# Fitting a minibinder to a surface of arginines and nonpolar side chains

Arginine is an awkward neighbour for a greasy patch. Its charged tip needs water or a polar partner, while nearby leucines, valines and methionines favor being buried. A site on the small subunit of bacterial 3-isopropylmalate dehydratase presents this mixture, and a binder has to accommodate both kinds of chemistry.

Here a script makes replacements in a helical, 69-residue minibinder. Each step starts from the best design so far, the parent, and is compared with it. All structures and outcomes are computed predictions about the interface, not measurements.

Target sequence: MIVRGRVQRFGADINTDYIIAAQHKAASLDVARMARHTFEDIDPGFVDRVQAGDVVVAGPNFGCGSSRETAPRVLQACGISAVVAPTYGRIFFRNAINVGLPVIECDTTGIEQDDVIEIDVEHGRVTVEERGLQRTATPLPDVMRALLEAGGLANYLRRHGDLVLPSSDRINN

Starting binder: SEDLFDSLDDEEWMKLLKKFVKIVQGNGIDIGNISKEDFMKLAEKSDNAELLLYLYDMVKAEIAEEESQ

Here is the predicted structure of the unmutated complex.
């Protein structure tokens, strides 16, 4: 799995409320409508600038706070193909894996807005050719890579879910 | 159940995921068609029934949302 896109650069301690503010979650908007407000408090131009395939690159502690799967889903709905940060809020990290959004633990020093970044998820390699940067990411466990390759937990289960249930009578006692 | 799920460390979370997948694939379950009651009968054989039901609810909600689009 190779991800290649333009960098949307952010700083440290990007709370999930900065990704999508609580007021939009409370308004019961669908994900596509919530995505129109992504990063609106810290980068109001983001939704007009972002392109499909872009990569969010941030400082430490990206996704601190809790949003269930809402924060990674609004990033996906904007067209974000991956996130690269040296550390993550663990709830955000796990929720991103669950919905099939690649989250890469890697040093992001010197990677800047509009750089072209290339990520080899399988081998944990991050490259910014125009800067002469090549870095090794923290390896993902096999379980997490399998979920990412499938596009999330629901997708992973459904690639085997087209089978007719031979024991449905036994399940429905 | 949200609080219990959020309190897991990464190793516990991965073990739970592996168990959830084993239940679904090992029983030939179509996750989109199994009822909560029928899934519970399989999950209650485990020490993690509450957490497995939480994952069931998450997955079913995700499938239902995708089908409504």
């Amino acid at each position: 799995m190779i991800v290649r896109g333009r960098v949307q650069r952010f700083g440290a301690d990007i709370n999930t409320d900065y990704i999508i503010a609580a007021q939009h979650k409370a308004a019961s908007l669908d994900v596509a409508r919530m995505a129109r407000h992504t990063f609106e408090d810290i980068d109001p131009g983001f939704v007009d600038r972002v392109q499909a395939g872009d990569v969010v690159v941030a400082g430490p502690n990206f996704g601190c706070g809790s949003s269930r799967e809402t924060a990674p889903r609004v990033l996906q709905a904007c067209g974000i193909s991956a996130v690269v940060a040296p550390t993550y809020g663990r709830i955000f990290f796990r929720n991103a894996i669950n919905v099939g959004l690649p989250v890469i633990e890697c040093d992001t020093t010197g990677i800047e807005q509009d750089d072209v970044i290339e990520i080899d998820v399988e081998h944990g390699r991050v490259t910014v050719e125009e800067r002469g940067l090549q870095r090794t990411a923290t390896p993902l466990p096999d379980v997490m890579r399998a979920l990412l390759e499938a596009g999330g937990l629901a997708n992973y289960l459904r690639r085997h879910g087209d089978l007719v249930l031979p024991s449905s009578d036994r399940i429905n006692n | 159940s949200e609080d219990l799920f959020d309190s897991l460390d990464d190793e516990e979370w991965m073990k739970l995921l592996k168990k959830f997948v084993k239940i679904v694939q090992g029983n030939g379950i179509d996750i989109g068609n199994i009822s909560k009651e029928d899934f519970m009968k399989l999950a209650e054989k485990s020490d993690n029934a509450e957490l497995l039901l939480y994952l069931y609810d998450m997955v079913k909600a995700e499938i239902a949302e995708e089908e409504s689009q």

## Step 1: W13F

With W13F in the binder's second helix, the modelled interaction gets weaker. The tryptophan rests against target R94, I97 and M144, whereas phenylalanine trades I97 for N98. Elsewhere, binder E2 and D6 lose their salt bridges to target R68. The smaller ring probably fills this space less well, and W13 stays.

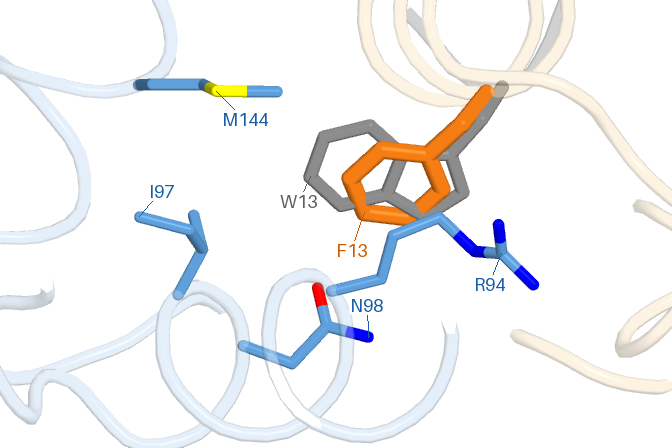
W13F beside target R94, I97, N98 and M144, with the old side chain gray, the new one orange and target residues blue. In every panel, a dashed line is a polar contact in that particular model; the description keeps to bonds found in a majority of the models.

## Step 2: F5Y

F5Y, in the binder's first helix, makes the modelled interaction stronger. Phenylalanine only grazes target R94. Tyrosine makes a backbone hydrogen bond to that residue and also hydrogen bonds to target N98. Since the replacement adds only a hydroxyl, a polar group at the ring's tip is the likely source of the gain. This design becomes the parent.

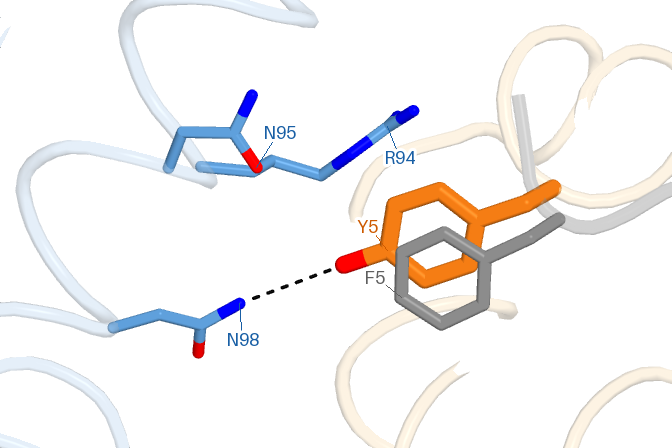
F5Y with target R94, N95 and N98.

## Step 3: L8R+L17V+E65Q

The modelled interaction becomes much weaker with L8R+L17V+E65Q. In the binder's first loop, R8 loses the backbone hydrogen bond that leucine makes to target R94. In the second helix, the shorter V17 hardly reaches target L153, while Q65 in the fourth keeps its contact with target V31. Either loss could matter, and the combination is dropped.

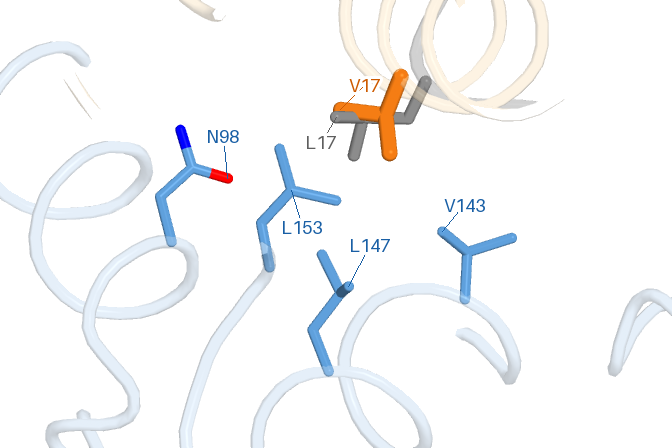
L17V among target N98, V143, L147 and L153.

## Step 4: E2Q+D10S

E2Q+D10S weakens the modelled interaction. In the parent, E2 in the first helix forms a salt bridge with target R68, and D10 in the second does the same with target R90. Neither neutral replacement holds a lasting contact. New backbone hydrogen bonds to target R90 apparently fail to compensate, though the cost of each lost charge cannot be separated.

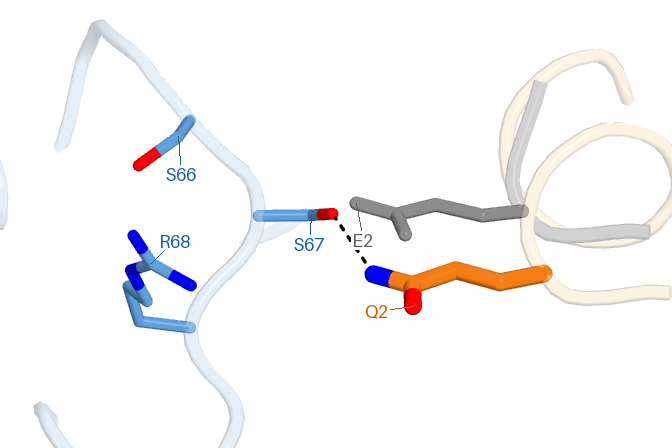
E2Q near target S66, S67 and R68.

## Step 5: D6E

After D6E, the modelled interaction is about as strong as before. The longer acid in the binder's first helix stays against target I91 and exchanges a salt bridge with target R68 for a hydrogen bond to target S67. The trade looks even, and the parent keeps D6.

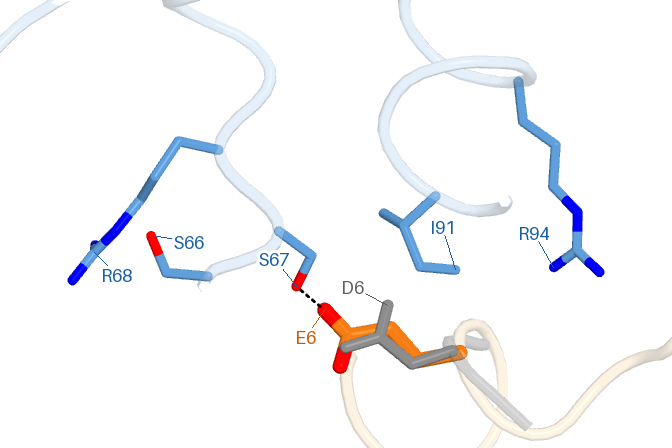
D6E with target S67, R68, I91 and R94.

## Step 6: M14Y+D30F+I63Y

M14Y+D30F+I63Y leaves the modelled interaction far weaker. Binder M14, in the second helix, lies across target P141, V143 and M144, and tyrosine gives up M144. The binder's loop residue F30 gains contact with target R158, and its fourth-helix Y63 hydrogen bonds to the backbone of target A154 and R158. However, binder V21 leaves target L157. The bulky rings may make local contacts at the expense of the overall fit.

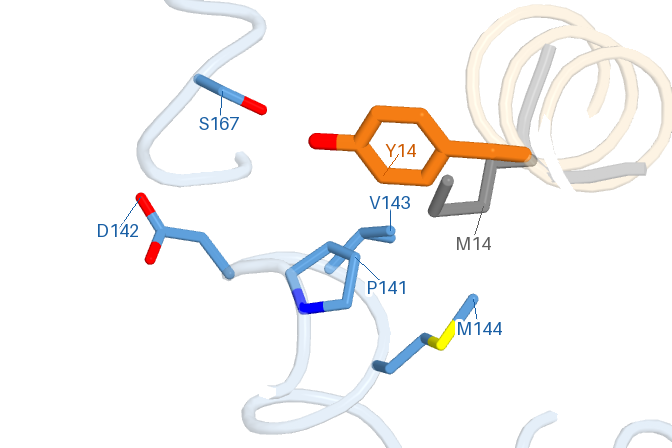
M14Y beside target P141, V143 and M144.

## Step 7: Y5T

The single replacement Y5T makes the modelled interaction much weaker. Threonine retains the backbone hydrogen bond to target R94 but loses the bond to target N98, and binder E2 loses its salt bridge. Together with step 2, this suggests that a hydroxyl helps here when a long, rigid ring carries it toward its partner. Y5 stays.

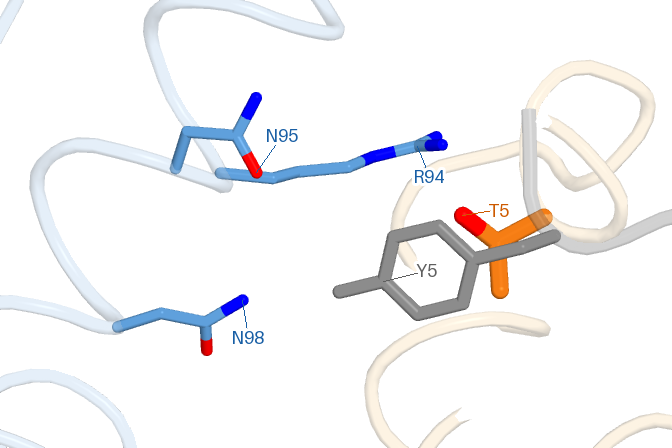
Y5T with target R94, N95 and N98.

## Step 8: D6G+M58F

D6G+M58F leaves the modelled interaction essentially unchanged. Glycine removes the binder's salt bridge from position 6 to target R68 and most of its contact with target I91. In the fourth helix, F58 settles against target N98 and V99, where methionine makes only glancing contacts. A loss and a gain may cancel, and neither replacement is kept.

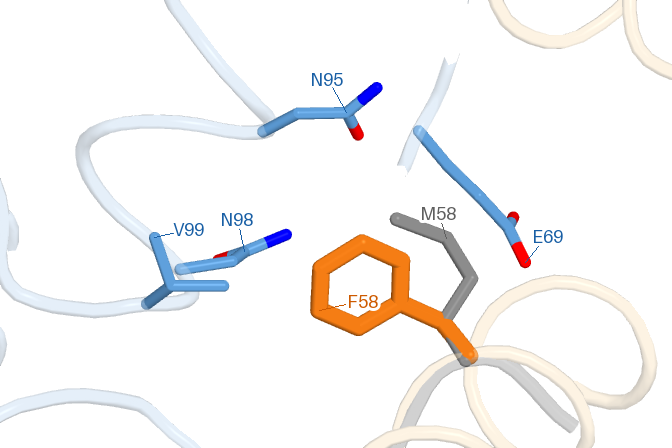
M58F near target E69, N95, N98 and V99.

## Step 9: L17S+D30I

With L17S+D30I, the modelled interaction weakens. Small, polar serine loses the nonpolar contact between binder L17 and target L153, and binder V59 also parts from target L157. Binder position 30 has no persistent partner as either aspartate or isoleucine, which makes L17S the likelier cause.

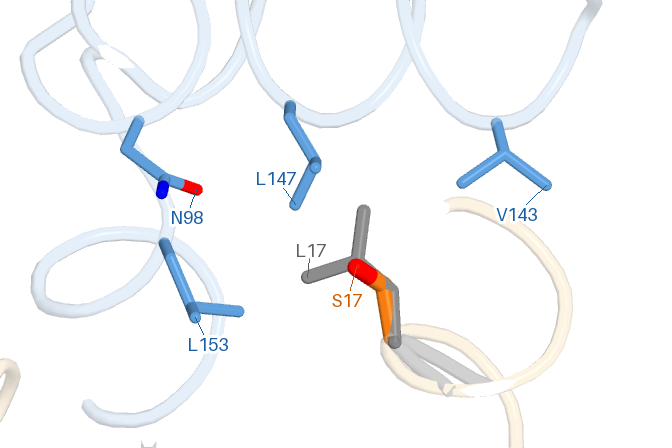
L17S among target N98, V143, L147 and L153.

## Step 10: L17V+Q25L+I63L

A far weaker modelled interaction follows L17V+Q25L+I63L. The parent's L17 touches target L153, its Q25 touches target H160, and its I63 touches target A154 and R158. None of the replacements maintains a contact, and the binder sits in a different orientation. With the whole arrangement altered, those losses could be either causes or consequences of the move.

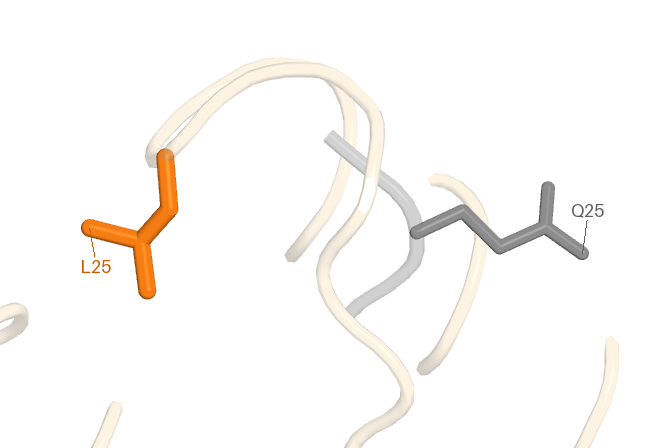
Q25L with the old binder laid onto the new pose, where no target residue is close enough to be drawn.

## Step 11: K18Q+G32D+E65N

The modelled interaction gets stronger with K18Q+G32D+E65N. In the binder's second helix, K18 only brushes target V143, while Q18 rests against target L165. In the following loop, D32 forms a salt bridge to target R158 where glycine has no partner. Binder N65 keeps target V31 and adds target R73.

The new charge pair is an appealing explanation, but each replacement gains a contact and none is tested alone. All three pass into the new parent, alongside Y5.

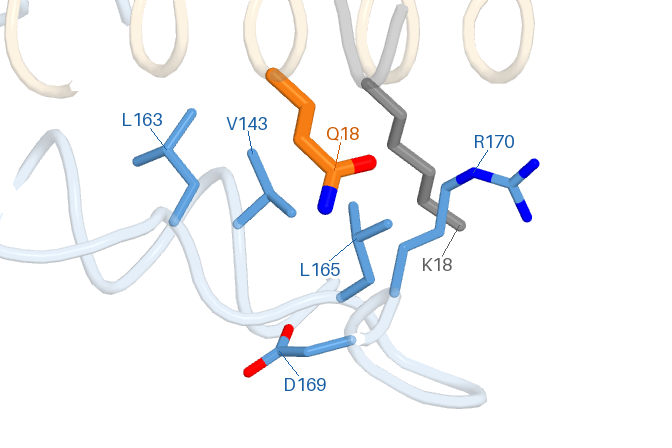
K18Q with target V143, L163, L165, D169 and R170.

## Step 12: M14A+L17F+L55R

M14A+L17F+L55R greatly weakens the modelled interaction. Binder A14 loses the methionine's whole contact patch, although F17 spreads over target V143, L147, L153 and Y156. In the fourth helix, binder L55 only skims target L153, while R55 hydrogen bonds to target N98. The binder shifts, its Y5 loses N98, and its E62 comes near the like charge of target E69. The added contacts seem poor compensation for these disruptions.

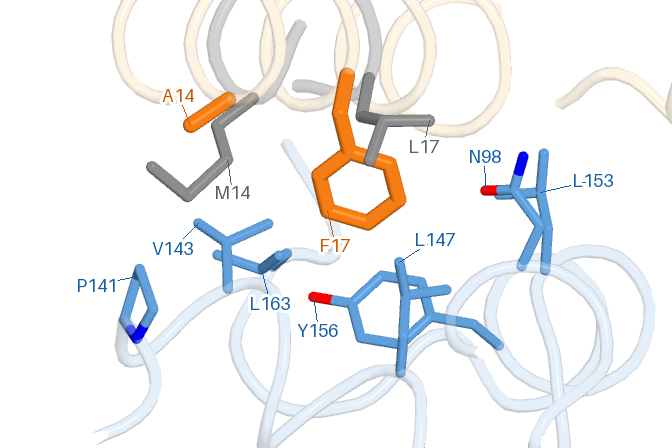
L17F and M14A with target P141, V143, L147, L153 and Y156.

## Step 13: M14V+I63F

Under M14V+I63F, the modelled interaction is much weaker. Binder V14 reaches target V143 but loses P141 and M144. Binder F63 makes fuller contact with target A154 and R158 than isoleucine does. Short, branched valine probably cannot span the patch that methionine covers, although a cost from the larger ring at 63 cannot be excluded.

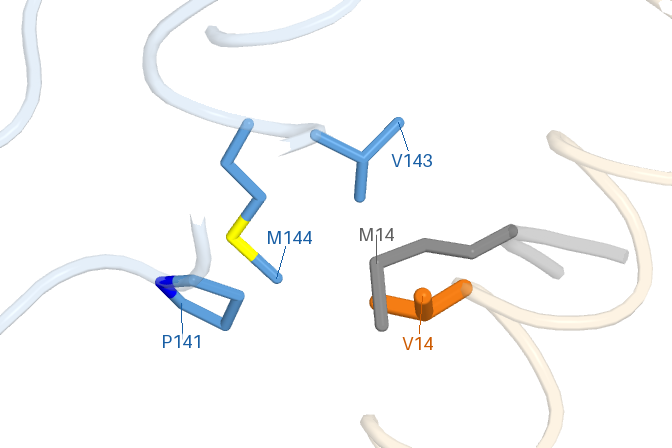
M14V beside target P141, V143 and M144.

## Step 14: M14R+Y54M

M14R+Y54M gives a weaker modelled interaction. Binder R14 retains only target P141, and M54 in the fourth helix loses the tyrosine's faint contact with target R68. Binder Y5 and L17 also lose their links to target N98 and L153, respectively. Arginine has ample length, but its charge is plausibly a poor match for this nonpolar patch.

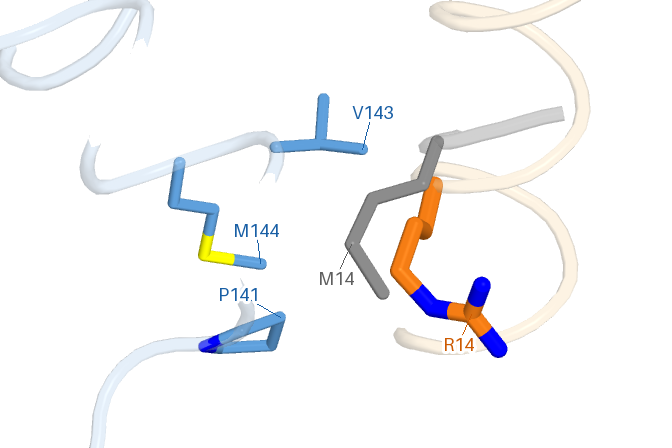
M14R beside target P141, V143 and M144.

## Step 15: L17I+Q25N

L17I+Q25N strengthens the modelled interaction. Binder I17 preserves the contact with target L153. Farther along the second helix, N25 stays against target H160 but gives up glutamine's hydrogen bonds to the backbone of target R159 and G161.

These local changes do not explain the gain. A small repacking may contribute, as binder L55 and I63 close onto target L153 and A154 while binder V59 leaves target L157. Both replacements join the parent.

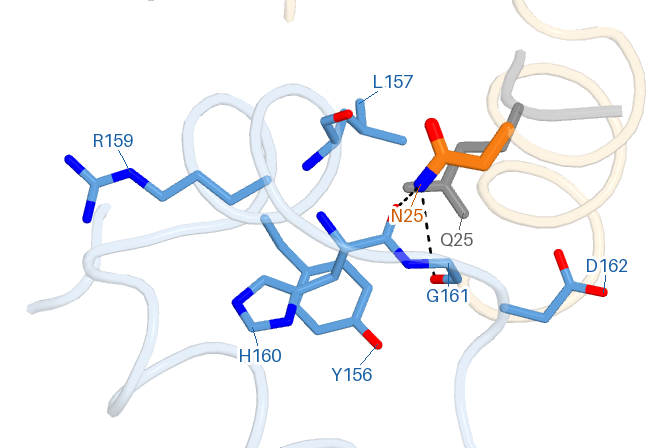
Q25N near target Y156, L157, R159, H160 and G161.

## Step 16: A61L

The modelled interaction holds about steady with A61L. In the binder's fourth helix, alanine is just within reach of target R73, and leucine only grazes target L29 and E69. The extra bulk seems to find little to bury itself against, and the parent keeps A61.

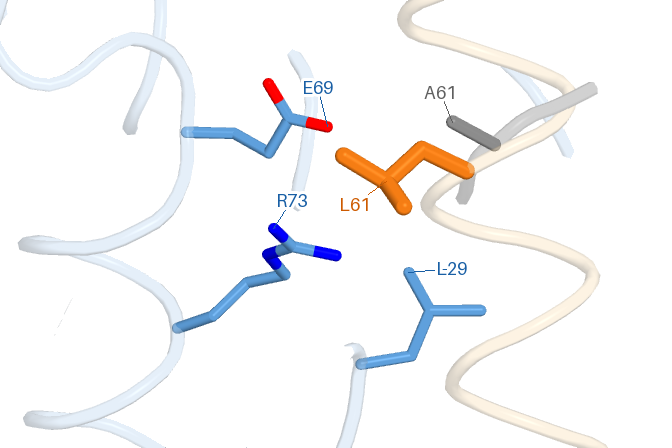
A61L with target L29, E69 and R73.

## Step 17: D6E+W13F

D6E+W13F makes the modelled interaction weaker. Either acid at binder position 6 touches target I91, but F13 again loses the tryptophan's contact with target I97. On earlier parents, D6E alone is neutral and W13F alone is unfavorable, so the smaller ring is the probable cause.

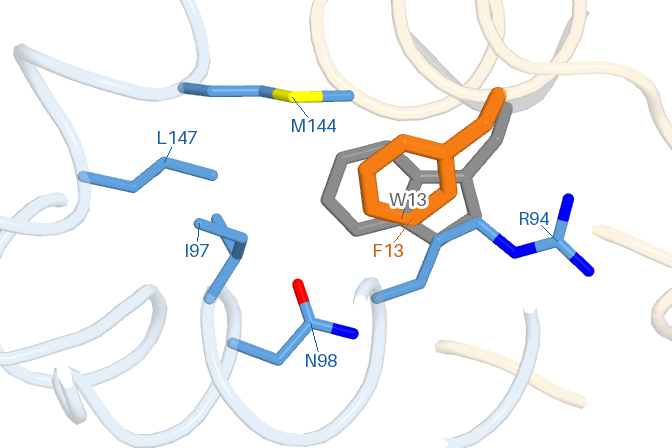
W13F among target R94, I97, N98, M144 and L147.

## Step 18: D6E+E66Q

D6E+E66Q makes little difference to the modelled interaction. Binder E6 keeps target I91 and adds a hydrogen bond to target S67. In the fourth helix, Q66 exchanges the salt bridge to target R158 for hydrogen bonds to target N155 and R158. Neutral polar contacts appear able to stand in here, perhaps because binder D32 still offers that arginine a countercharge. The parent is retained.

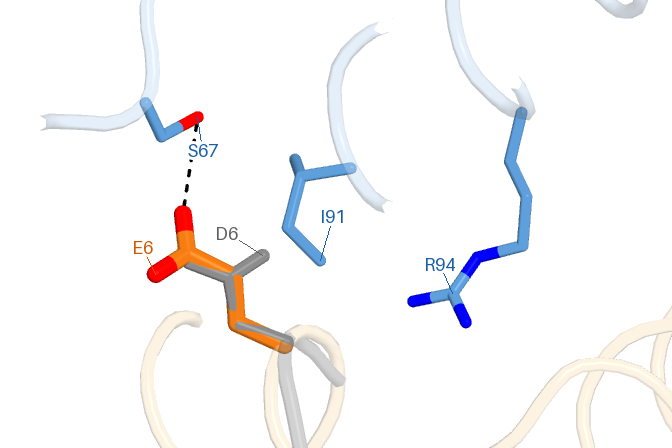
D6E with target S67, I91 and R94.

## The resulting design

The best design is the one from step 15, which carries F5Y+L17I+K18Q+Q25N+G32D+E65N. Its modelled interaction is much stronger than that of the starting binder, and its interface is predicted with confidence.

Final binder: SEDLYDSLDDEEWMKLIQKFVKIVNGNGIDIDNISKEDFMKLAEKSDNAELLLYLYDMVKAEIANEESQ

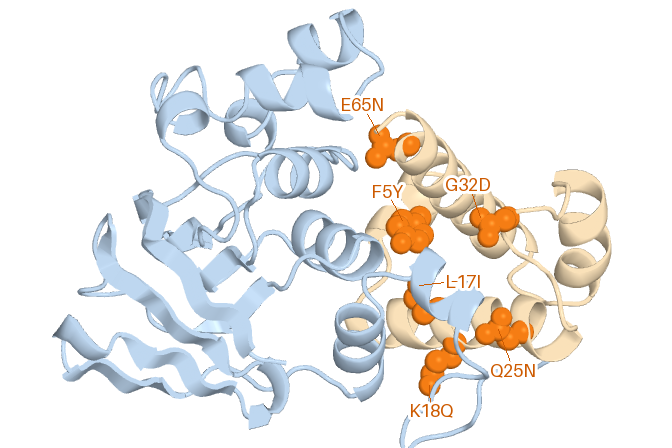
The whole final complex, with the target pale blue, the binder pale orange and side chains that differ from the start as orange spheres.

## What this target wants from a binder

The predictions favor a well-fitted nonpolar face on the binder's second helix. Tryptophan at 13 covers target R94, I97, N98 and M144, and flexible methionine at 14 spans target P141, V143 and M144. Every step that replaces M14 fares worse, though each includes other replacements. Isoleucine or leucine at 17 meets target L153. Binder F20, V21, V24 and I31 surround target L157, an arrangement these steps never test directly, while binder L55, V59 and I63 cover target L153 and A154.

Around that face, the predictions favor polar groups that reach specific partners. Tyrosine at binder position 5, bonded to target N98, is the only gain traced to a single replacement. Acids answer the target's arginines: binder D10 pairs with target R90, binder E62 with target R73, and binder D32 and E66 with target R158. Binder positions 6, 61 and 66 tolerate the alternatives tried.

The predictions disfavor shrinking W13 or removing the ring of Y5. With less certainty, because the replacements come in groups, they also disfavor valine or serine at 17, neutralizing E2 and D10 together, and crowding in aromatic rings at 17 or 63. Several steps add contacts and still weaken the modelled interaction, so a new contact is most promising when it leaves the existing fit intact.